Scientist: A phenylalanine on one of the target's strands sits in the middle of this site. The target is a vertebrate VWFC domain-containing protein, and the design is a 73-residue minibinder.

The target sequence is MCKEGLYRNAEGLCVIPALCPCEDQGVLREASSEWEEGCLVCRCVNGQKWCQSGCPLLQCEEGEVKVEEPGSCCPVCRKEFPGEPVAECRRYTEVRNITKGDCRLDNVEVSYCRGRCLSKIDVILEEPYLQSLCDCCSYRLDPESPVRFLSLLCDSGESEPVVLPVIHSCECTSCQGGDLSRR

The starting binder is GISPEDVVRFLRRYGKRVGEMNLRPFKDGSAELYIYLWNPEVSVSEIKRLAKEFFRDFDVEIFVEKVAPGNYQ

The two are predicted to dock like this:
Amino acid sequence: MCKEGLYRNAEGLCVIPALCPCEDQGVLREASSEWEEGCLVCRCVNGQKWCQSGCPLLQCEEGEVKVEEPGSCCPVCRKEFPGEPVAECRRYTEVRNITKGDCRLDNVEVSYCRGRCLSKIDVILEEPYLQSLCDCCSYRLDPESPVRFLSLLCDSGESEPVVLPVIHSCECTSCQGGDLSRR
Amino acid sequence: GISPEDVVRFLRRYGKRVGEMNLRPFKDGSAELYIYLWNPEVSVSEIKRLAKEFFRDFDVEIFVEKVAPGNYQ
């Protein structure tokens, strides 16, 4: 048993938390080590993995949205113009002031999926002789933290909880429960 | 197991002192609950105590820390 405030390291010795290694999905990381996971810069701090964005802060100008490009880990700002062809399915991020009644929370990063996917009606040799093959621009939630629970501040001084889904990625997949050829 | 509704219930009761919470469930029914405090005057140890009592009947490990407002990584 280690004394209060001490933890056993990989060698079985009781050490201060700052000297504890981290286990990250079966990989041991030395205490105080740093590494990169895509655009995240991660550190082992007190035996616990801590990651933060290694990307520069990005503030998009009016009329621009944050876009995650394939092959790039840091987002860029791109303009969206009314009437232009819709791009392929991608994840977009923007900062919003969230409101619910008289309660609000400013500067909340919100992600969404938007874009084109395959849509086709094919001919088949069995009834009903037509098959709809349709994909939707769908989301996957963050597998480790799929939702955020936030407190909005109301005019009364009370708070109001809100659940905000965390979109990890967007891709074209079958719309709502699979094949749309059936009714 | 602990559910999103249980987290919302806690947040309704203590939301004035708590800024953000995240729930990380595991397949075996256990979970990790992360509580982020935006108000610098709120005690980490007090919130951890309240959360441990509130969720005492759940298999959940509680983590509480202070973070700067408007930056949730």
């Amino acid at each position: 048993m280690c004394k209060e405030g001490l933890y056993r390291n990989a060698e079985g010795l009781c050490v201060i938390p700052a000297l504890c290694p981290c286990e990250d999905q079966g990989v041991l990381r030395e205490a105080s080590s740093e590494w990169e996971e895509g655009c995240l810069v991660c550190r082992c701090v007190n035996g616990q993995k801590w990651c933060q964005s290694g990307c520069p802060l990005l503030q998009c100008e009016e009329g621009e949205v944050k876009v995650e490009e394939p092959g790039s880990c840091c987002p860029v700002c791109r303009k969206e113009f009314p009437g232009e062809p819709v791009a392929e399915c991608r994840r977009y991020t923007e900062v919003r002031n969230i409101t619910k009644g008289d309660c609000r929370l400013d500067n909340v990063e919100v992600s969404y999926c938007r874009g084109r996917c395959l849509s086709k009606i094919d001919v088949i040799l069995e009834e009903p002789y037509l098959q709809s093959l349709c994909d939707c621009c769908s989301y996957r939630l963050d597998p480790e933290s799929p939702v955020r629970f936030l407190s909005l501040l109301c005019d009364s001084g009370e708070s109001e909880p809100v659940v905000l889904p965390v979109i990890h990625s967007c891709e074209c997949t079958s719309c709502q429960g699979g094949d749309l050829s059936r009714r | 197991g602990i559910s999103p509704e249980d987290v919302v219930r806690f947040l309704r009761r203590y939301g004035k002192r708590v800024g953000e919470m995240n729930l990380r469930p595991f397949k075996d029914g256990s979970a990790e609950l992360y509580i982020y405090l935006w108000n610098p005057e709120v005690s980490v140890s007090e919130i951890k105590r309240l959360a441990k009592e509130f969720f005492r009947d759940f298999d959940v490990e509680i983590f509480v820390e202070k973070v700067a407002p408007g930056n949730y990584q």

How do they meet?

Colleague: The binder's first helix covers that residue, the target's Phe149, along with nearby Pro161. The binder's first strand pairs with the target's backbone at Phe149 and Ser151, flanked by salt bridges. All structures and binding effects here are computed estimates, untested by experiment.

Scientist: What does mutating the binder's asparagine 22 to phenylalanine do?

Colleague: It is computed to be neutral. On the first strand, Asn22 only grazes the target, whereas the ring rests against the target's Arg148. The binder's Gly19 loses its backbone bond to the target's Ser151, which may offset that gain. We keep the parent sequence, our best design so far.

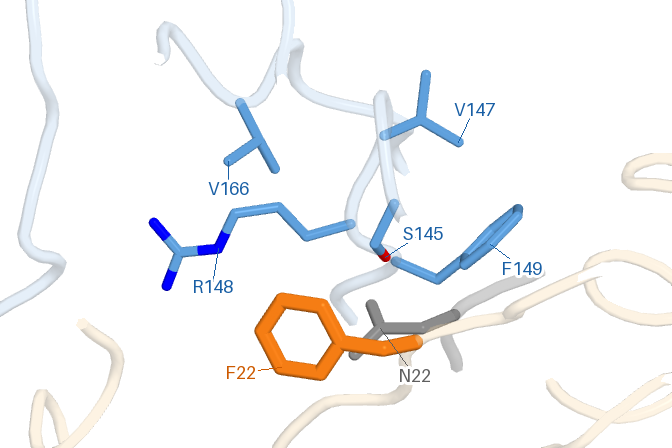
Asparagine 22 to phenylalanine near the target's Arg148 and Phe149, with the old side chain gray, the new one orange and target residues blue. Dashes in these pictures mark polar contacts in a single prediction; the text follows the consensus of the predictions, so the two can differ.

Scientist: And glutamate 20 to aspartate with methionine 21 to glutamate?

Colleague: This mutant underperforms badly in silico. In the parent sequence, Glu20 forms a salt bridge with the target's Arg148, and Met21 lies against its Phe149. The mutant has no reliable binding pose. A shorter acid may not reach, and a charge may suit the aromatic surface poorly, but the two effects can't be separated.

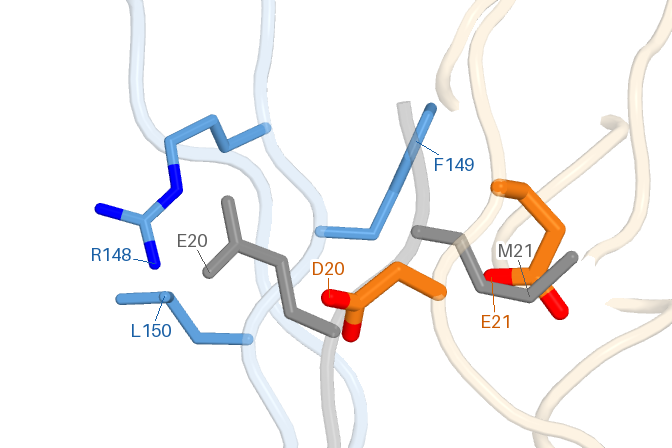
Glutamate 20 to aspartate and methionine 21 to glutamate, with the target's Arg148, Phe149 and Leu150.

Scientist: What about valine 18 to isoleucine?

Colleague: No real change is predicted. This loop residue hydrogen-bonds to the target's Ser151 through the backbone, and the similarly branched isoleucine does too. Valine stays.

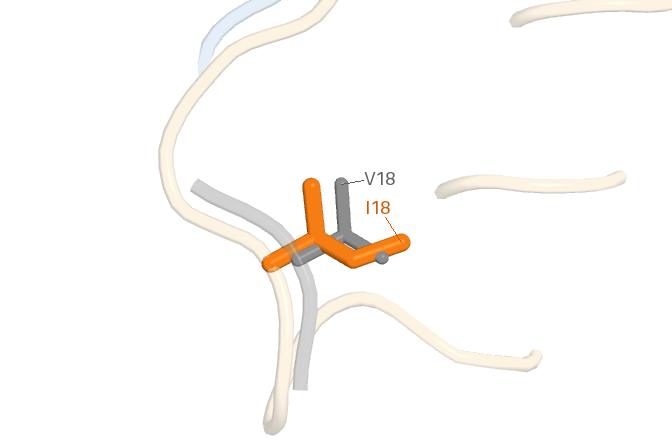
Valine 18 to isoleucine, with no target residue close enough to draw.

Scientist: Arginine 12 to methionine, together with arginine 24 to valine?

Colleague: That is predicted to destabilize the complex severely, leaving no dependable pose. Arg12 on the helix normally pairs with the target's Glu160, and Arg24 on the strand with its Glu144. Neutral replacements can't form those salt bridges, a plausible cause, though neither mutation is isolated here.

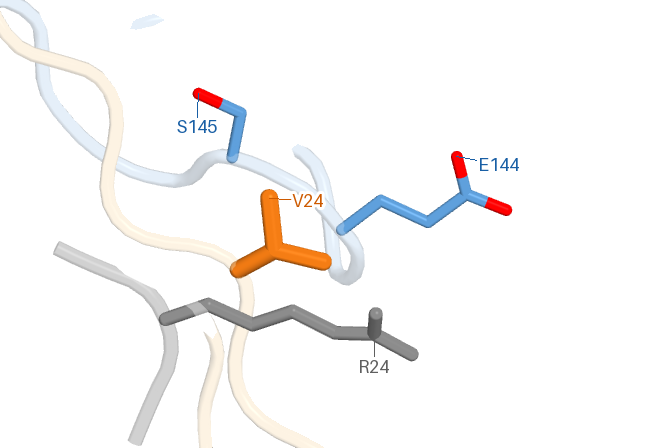
Arginine 24 to valine beside the target's Glu144 and Ser145.

Scientist: How does proline 25 to arginine fare?

Colleague: It outperforms the parent sequence by a wide margin in silico and replaces it. Pro25 has no lasting target contact, whereas Arg25 makes a backbone bond with the target's Glu144. The binder's Leu23 also gains a backbone hydrogen bond to the target's Ser145, and Arg24 a salt bridge to its Asp142. Proline lacks an amide hydrogen, so removing it probably lets strand pairing extend. Arginine's charge may also suit this acidic loop.

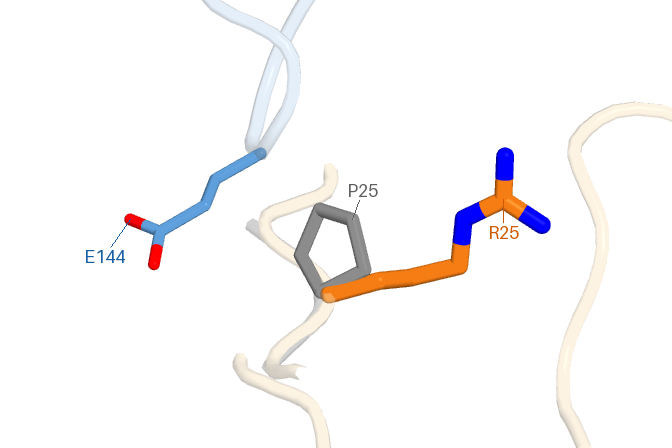
Proline 25 to arginine near the target's Glu144, with the old binder overlaid on the new pose.

Scientist: From that new parent sequence, what does valine 18 to glycine do?

Colleague: It is computed to be unfavorable. Valine brushes the target's Ser151 in this model, while glycine makes no stable contact, and the neighboring Gly19 loses its backbone bond to that serine. Consecutive glycines may leave the entry to the strand too flexible.

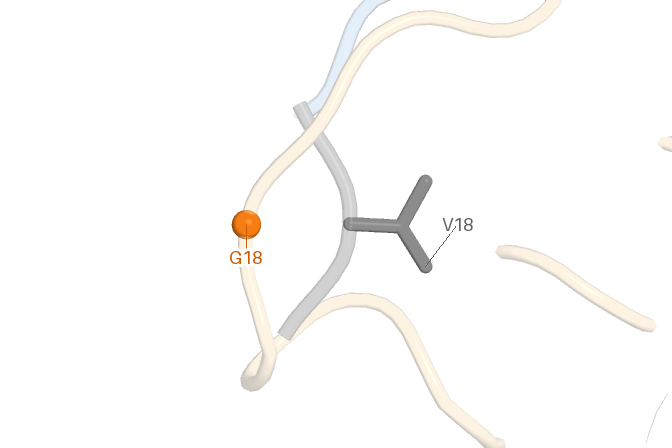
Valine 18 to glycine, with no target residue within drawing range.

Scientist: And arginine 24 to glutamine?

Colleague: The mutant underperforms in silico. Arginine bridges to the target's Asp142 and Glu144, but glutamine only skims that loop. The binder's Phe26 also comes away from Glu144. Polarity alone seems a poor substitute for positive charge.

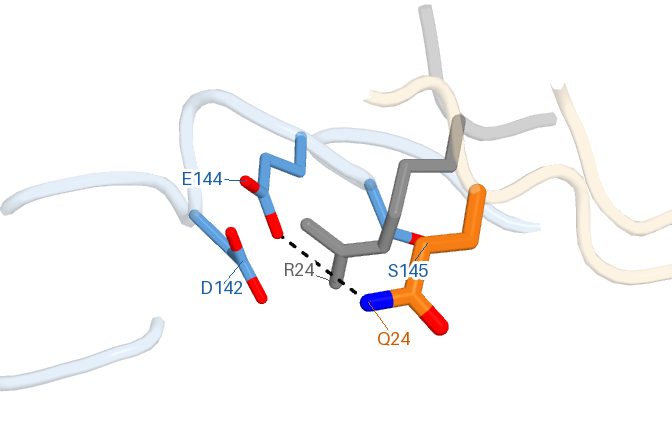
Arginine 24 to glutamine, with the target's Asp142, Glu144 and Ser145.

Scientist: What happens with leucine 23 to glutamine?

Colleague: A large destabilization of the complex is predicted. The backbone hydrogen bond to the target's Ser145 survives, but the binder's Arg24 loses its bridge to the target's Asp142, and Phe26 its contact with Glu144. Leucine's nonpolar side chain, near the target's Phe149, may hold this stretch of strand in position.

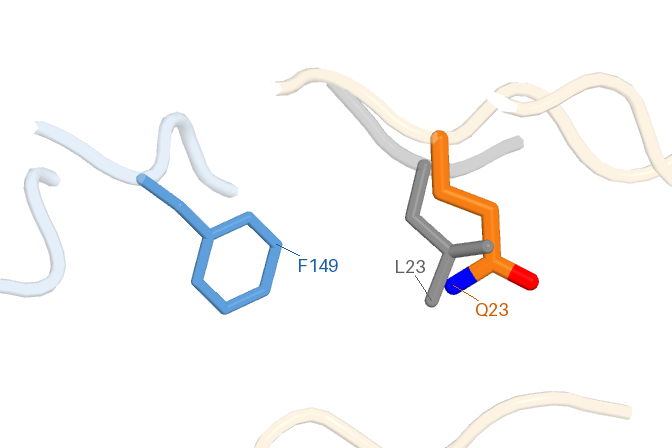
Leucine 23 to glutamine near the target's Phe149.

Scientist: Leucine 11 to methionine?

Colleague: It comes out about even in silico. Both helix side chains cover the target's Phe149 and Pro161, and methionine also reaches Leu150 and Ser151. The wider contact brings no predicted benefit, so leucine remains.

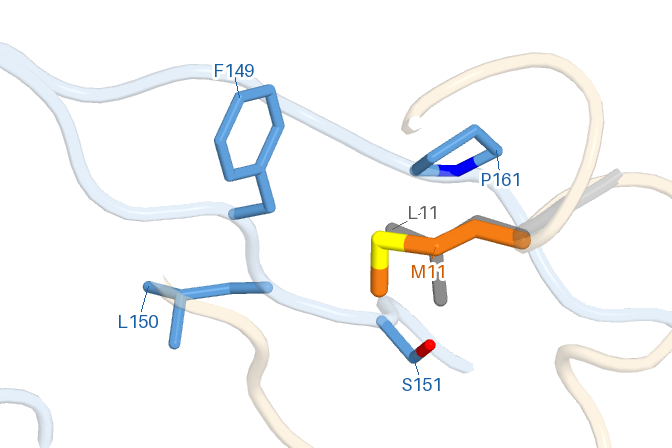
Leucine 11 to methionine by the target's Phe149, Leu150, Ser151 and Pro161, with the old binder overlaid on the new pose.

Scientist: How about phenylalanine 26 to tyrosine?

Colleague: The computed effect is negligible. Either ring lies against the target's Glu144 from the first strand, and the hydroxyl adds no evident interaction. The parent sequence stands.

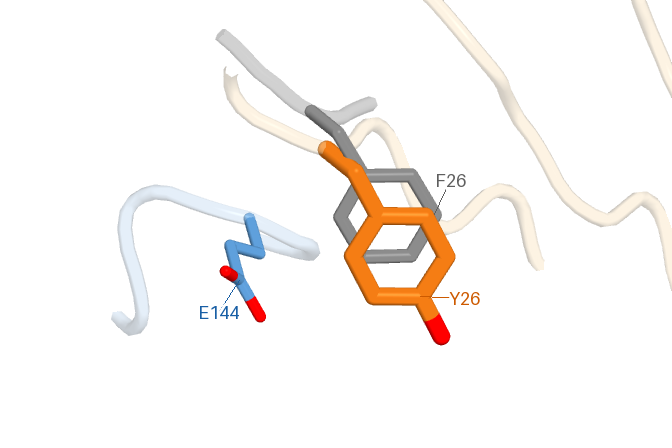
Phenylalanine 26 to tyrosine beside the target's Glu144.

Scientist: And glutamate 61 to serine?

Colleague: Predicted stability is essentially unchanged. Neither residue engages the target consistently from the binder's third strand, and we keep glutamate.

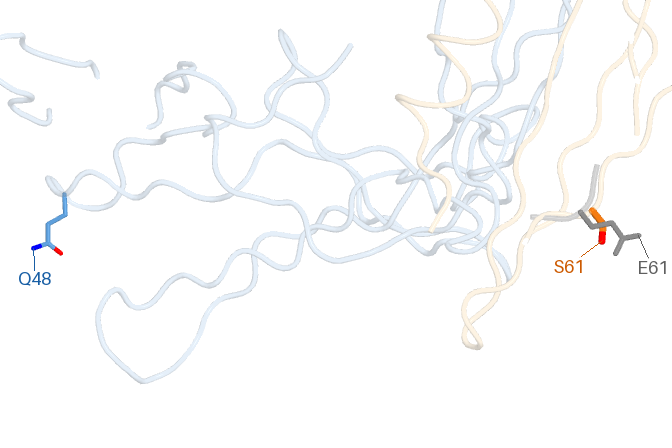
Glutamate 61 to serine, with the target's Gln48.

Scientist: What of proline 4 to isoleucine with phenylalanine 26 to asparagine?

Colleague: Together they are computed to be neutral, and neither is kept. On the helix, Pro4 touches the target's Phe149, and isoleucine extends that to Val147 and Val163. Asn26, however, hardly meets the target's Glu144, where the ring rested. A gain and a loss may cancel, or both may matter little.

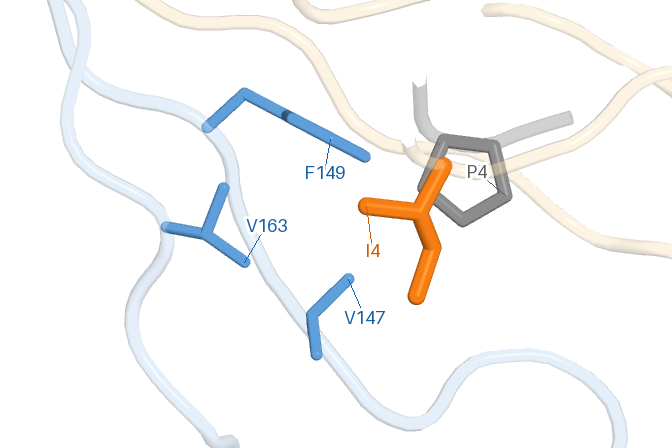
Proline 4 to isoleucine among the target's Val147, Phe149 and Val163.

Scientist: Tryptophan 38 to phenylalanine, plus tyrosine 72 to arginine?

Colleague: This pair is predicted to stabilize the complex, and the mutant becomes the parent sequence. Both positions are in loops. Phe38 sits against the target's Leu105 just as tryptophan does. Tyr72 has no persistent contact in the preceding model, and Arg72 lands near the target's Arg148, where like charges should repel. The binder's Val18 regains its backbone hydrogen bond to the target's Ser151, but the contacts don't really explain the gain, and neither mutation can be credited alone.

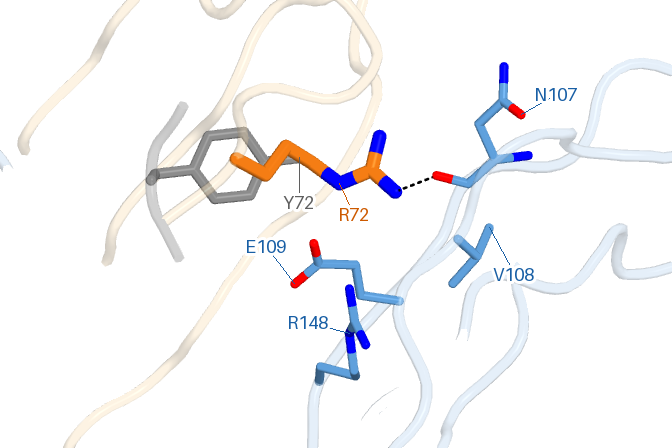
Tyrosine 72 to arginine, with the target's Asn107, Val108, Glu109 and Arg148.

Scientist: What about valine 18 to leucine with arginine 25 to leucine?

Colleague: The combination is computed to be strongly unfavorable. Leu18 loses the hydrogen bond to the target's Ser151, and Leu25 the one to its Glu144. The binder's Leu23 shifts its backbone bond from the target's Ser145 to Val147, while the salt bridges to Glu160 and Asp142 disappear. Either mutation could be responsible. Since leucine has an amide hydrogen, simply avoiding proline at 25 may not be enough.

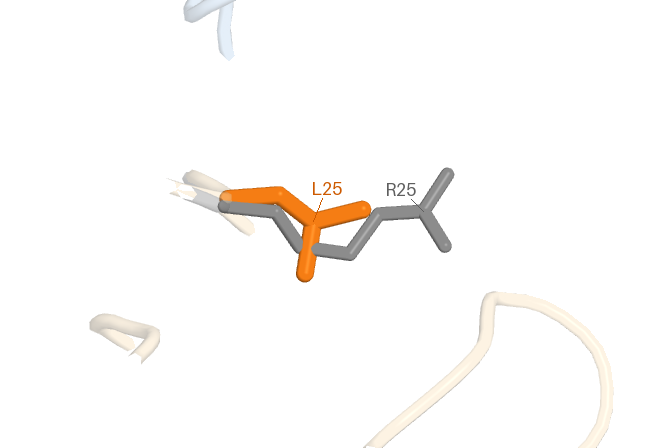
Arginine 25 to leucine, with the old binder overlaid on the new pose and no target residue near enough to draw.

Scientist: And valine 18 to isoleucine in this parent sequence?

Colleague: Again it performs about equally in silico. The backbone bond to the target's Ser151 holds with either side chain, and valine stays.

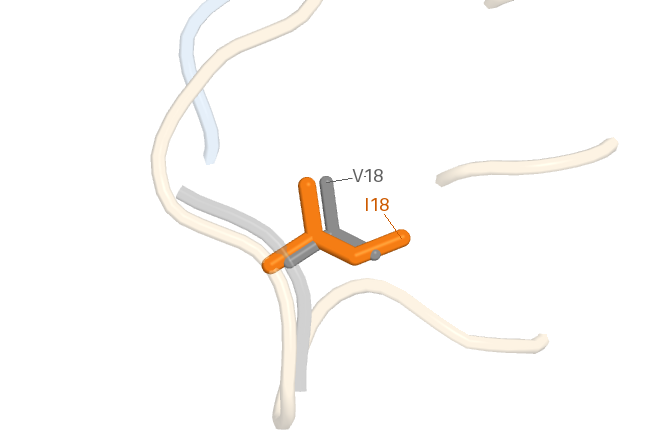
Valine 18 to isoleucine, with no target residue close enough to show.

Scientist: Glycine 70 to isoleucine?

Colleague: It is predicted to make little difference. Isoleucine reaches from this loop to the target's Asn107, which glycine doesn't steadily contact, but that peripheral touch seems to add little. We retain glycine.

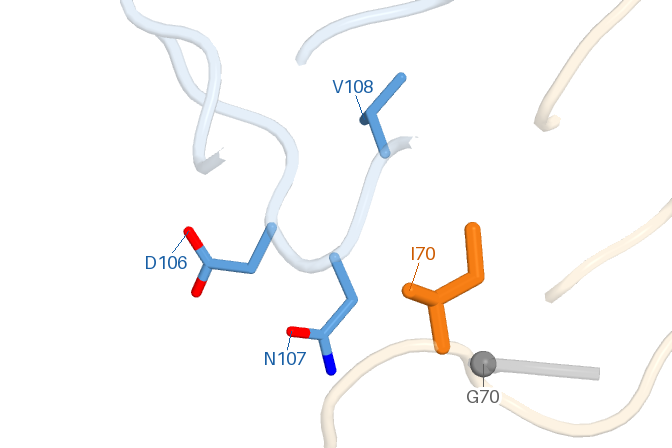
Glycine 70 to isoleucine near the target's Asp106, Asn107 and Val108, with the old binder overlaid on the new pose.

Scientist: What does alanine 68 to serine do?

Colleague: That mutation is computed to be neutral and isn't kept. Neither side chain finds a regular partner on the target from this loop.

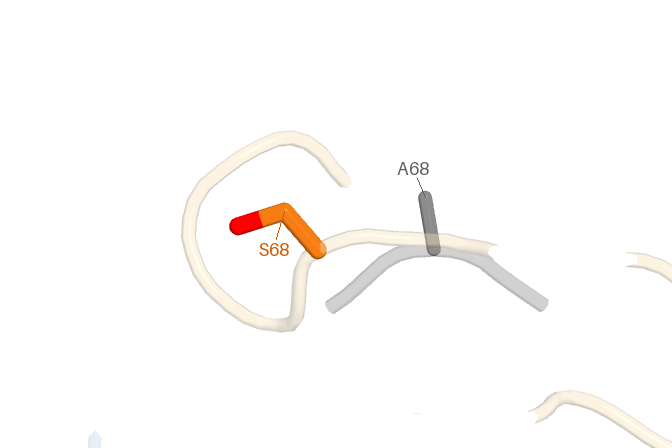
Alanine 68 to serine, with no target residue near enough to appear.

Scientist: Which design is best overall?

Colleague: The one carrying proline 25 to arginine, tryptophan 38 to phenylalanine and tyrosine 72 to arginine. It far outperforms the starting binder in silico, with a confidently modeled interface.

Its sequence is GISPEDVVRFLRRYGKRVGEMNLRRFKDGSAELYIYLFNPEVSVSEIKRLAKEFFRDFDVEIFVEKVAPGNRQ

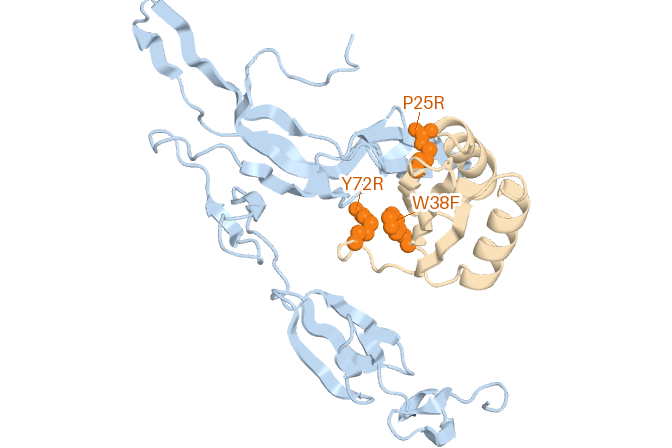
The final complex, with the target pale blue, the binder pale orange and the side chains that differ from the start as orange spheres.

Scientist: So what does this target want from a binder?

Colleague: The predictions favor nonpolar helix residues at binder positions 4, 7, 8 and 11 over the target's Phe149 and Pro161, beside a strand whose backbone bonds run from the target's Ser151 to Glu144. That strand does best with leucine at 23, arginine at 24 facing the target's Asp142 and Glu144, and arginine at 25, preceded by valine or isoleucine at 18.

They also support keeping the binder's Arg12 opposite the target's Glu160, Glu20 opposite Arg148, and a nonpolar Met21, although these change only in double mutants. Phe38 and Arg72 are favored as a pair. Extra contact alone brings little predicted gain, and the things to avoid are glycine at 18, glutamine at 23, loss of the charge at 24 and proline at 25.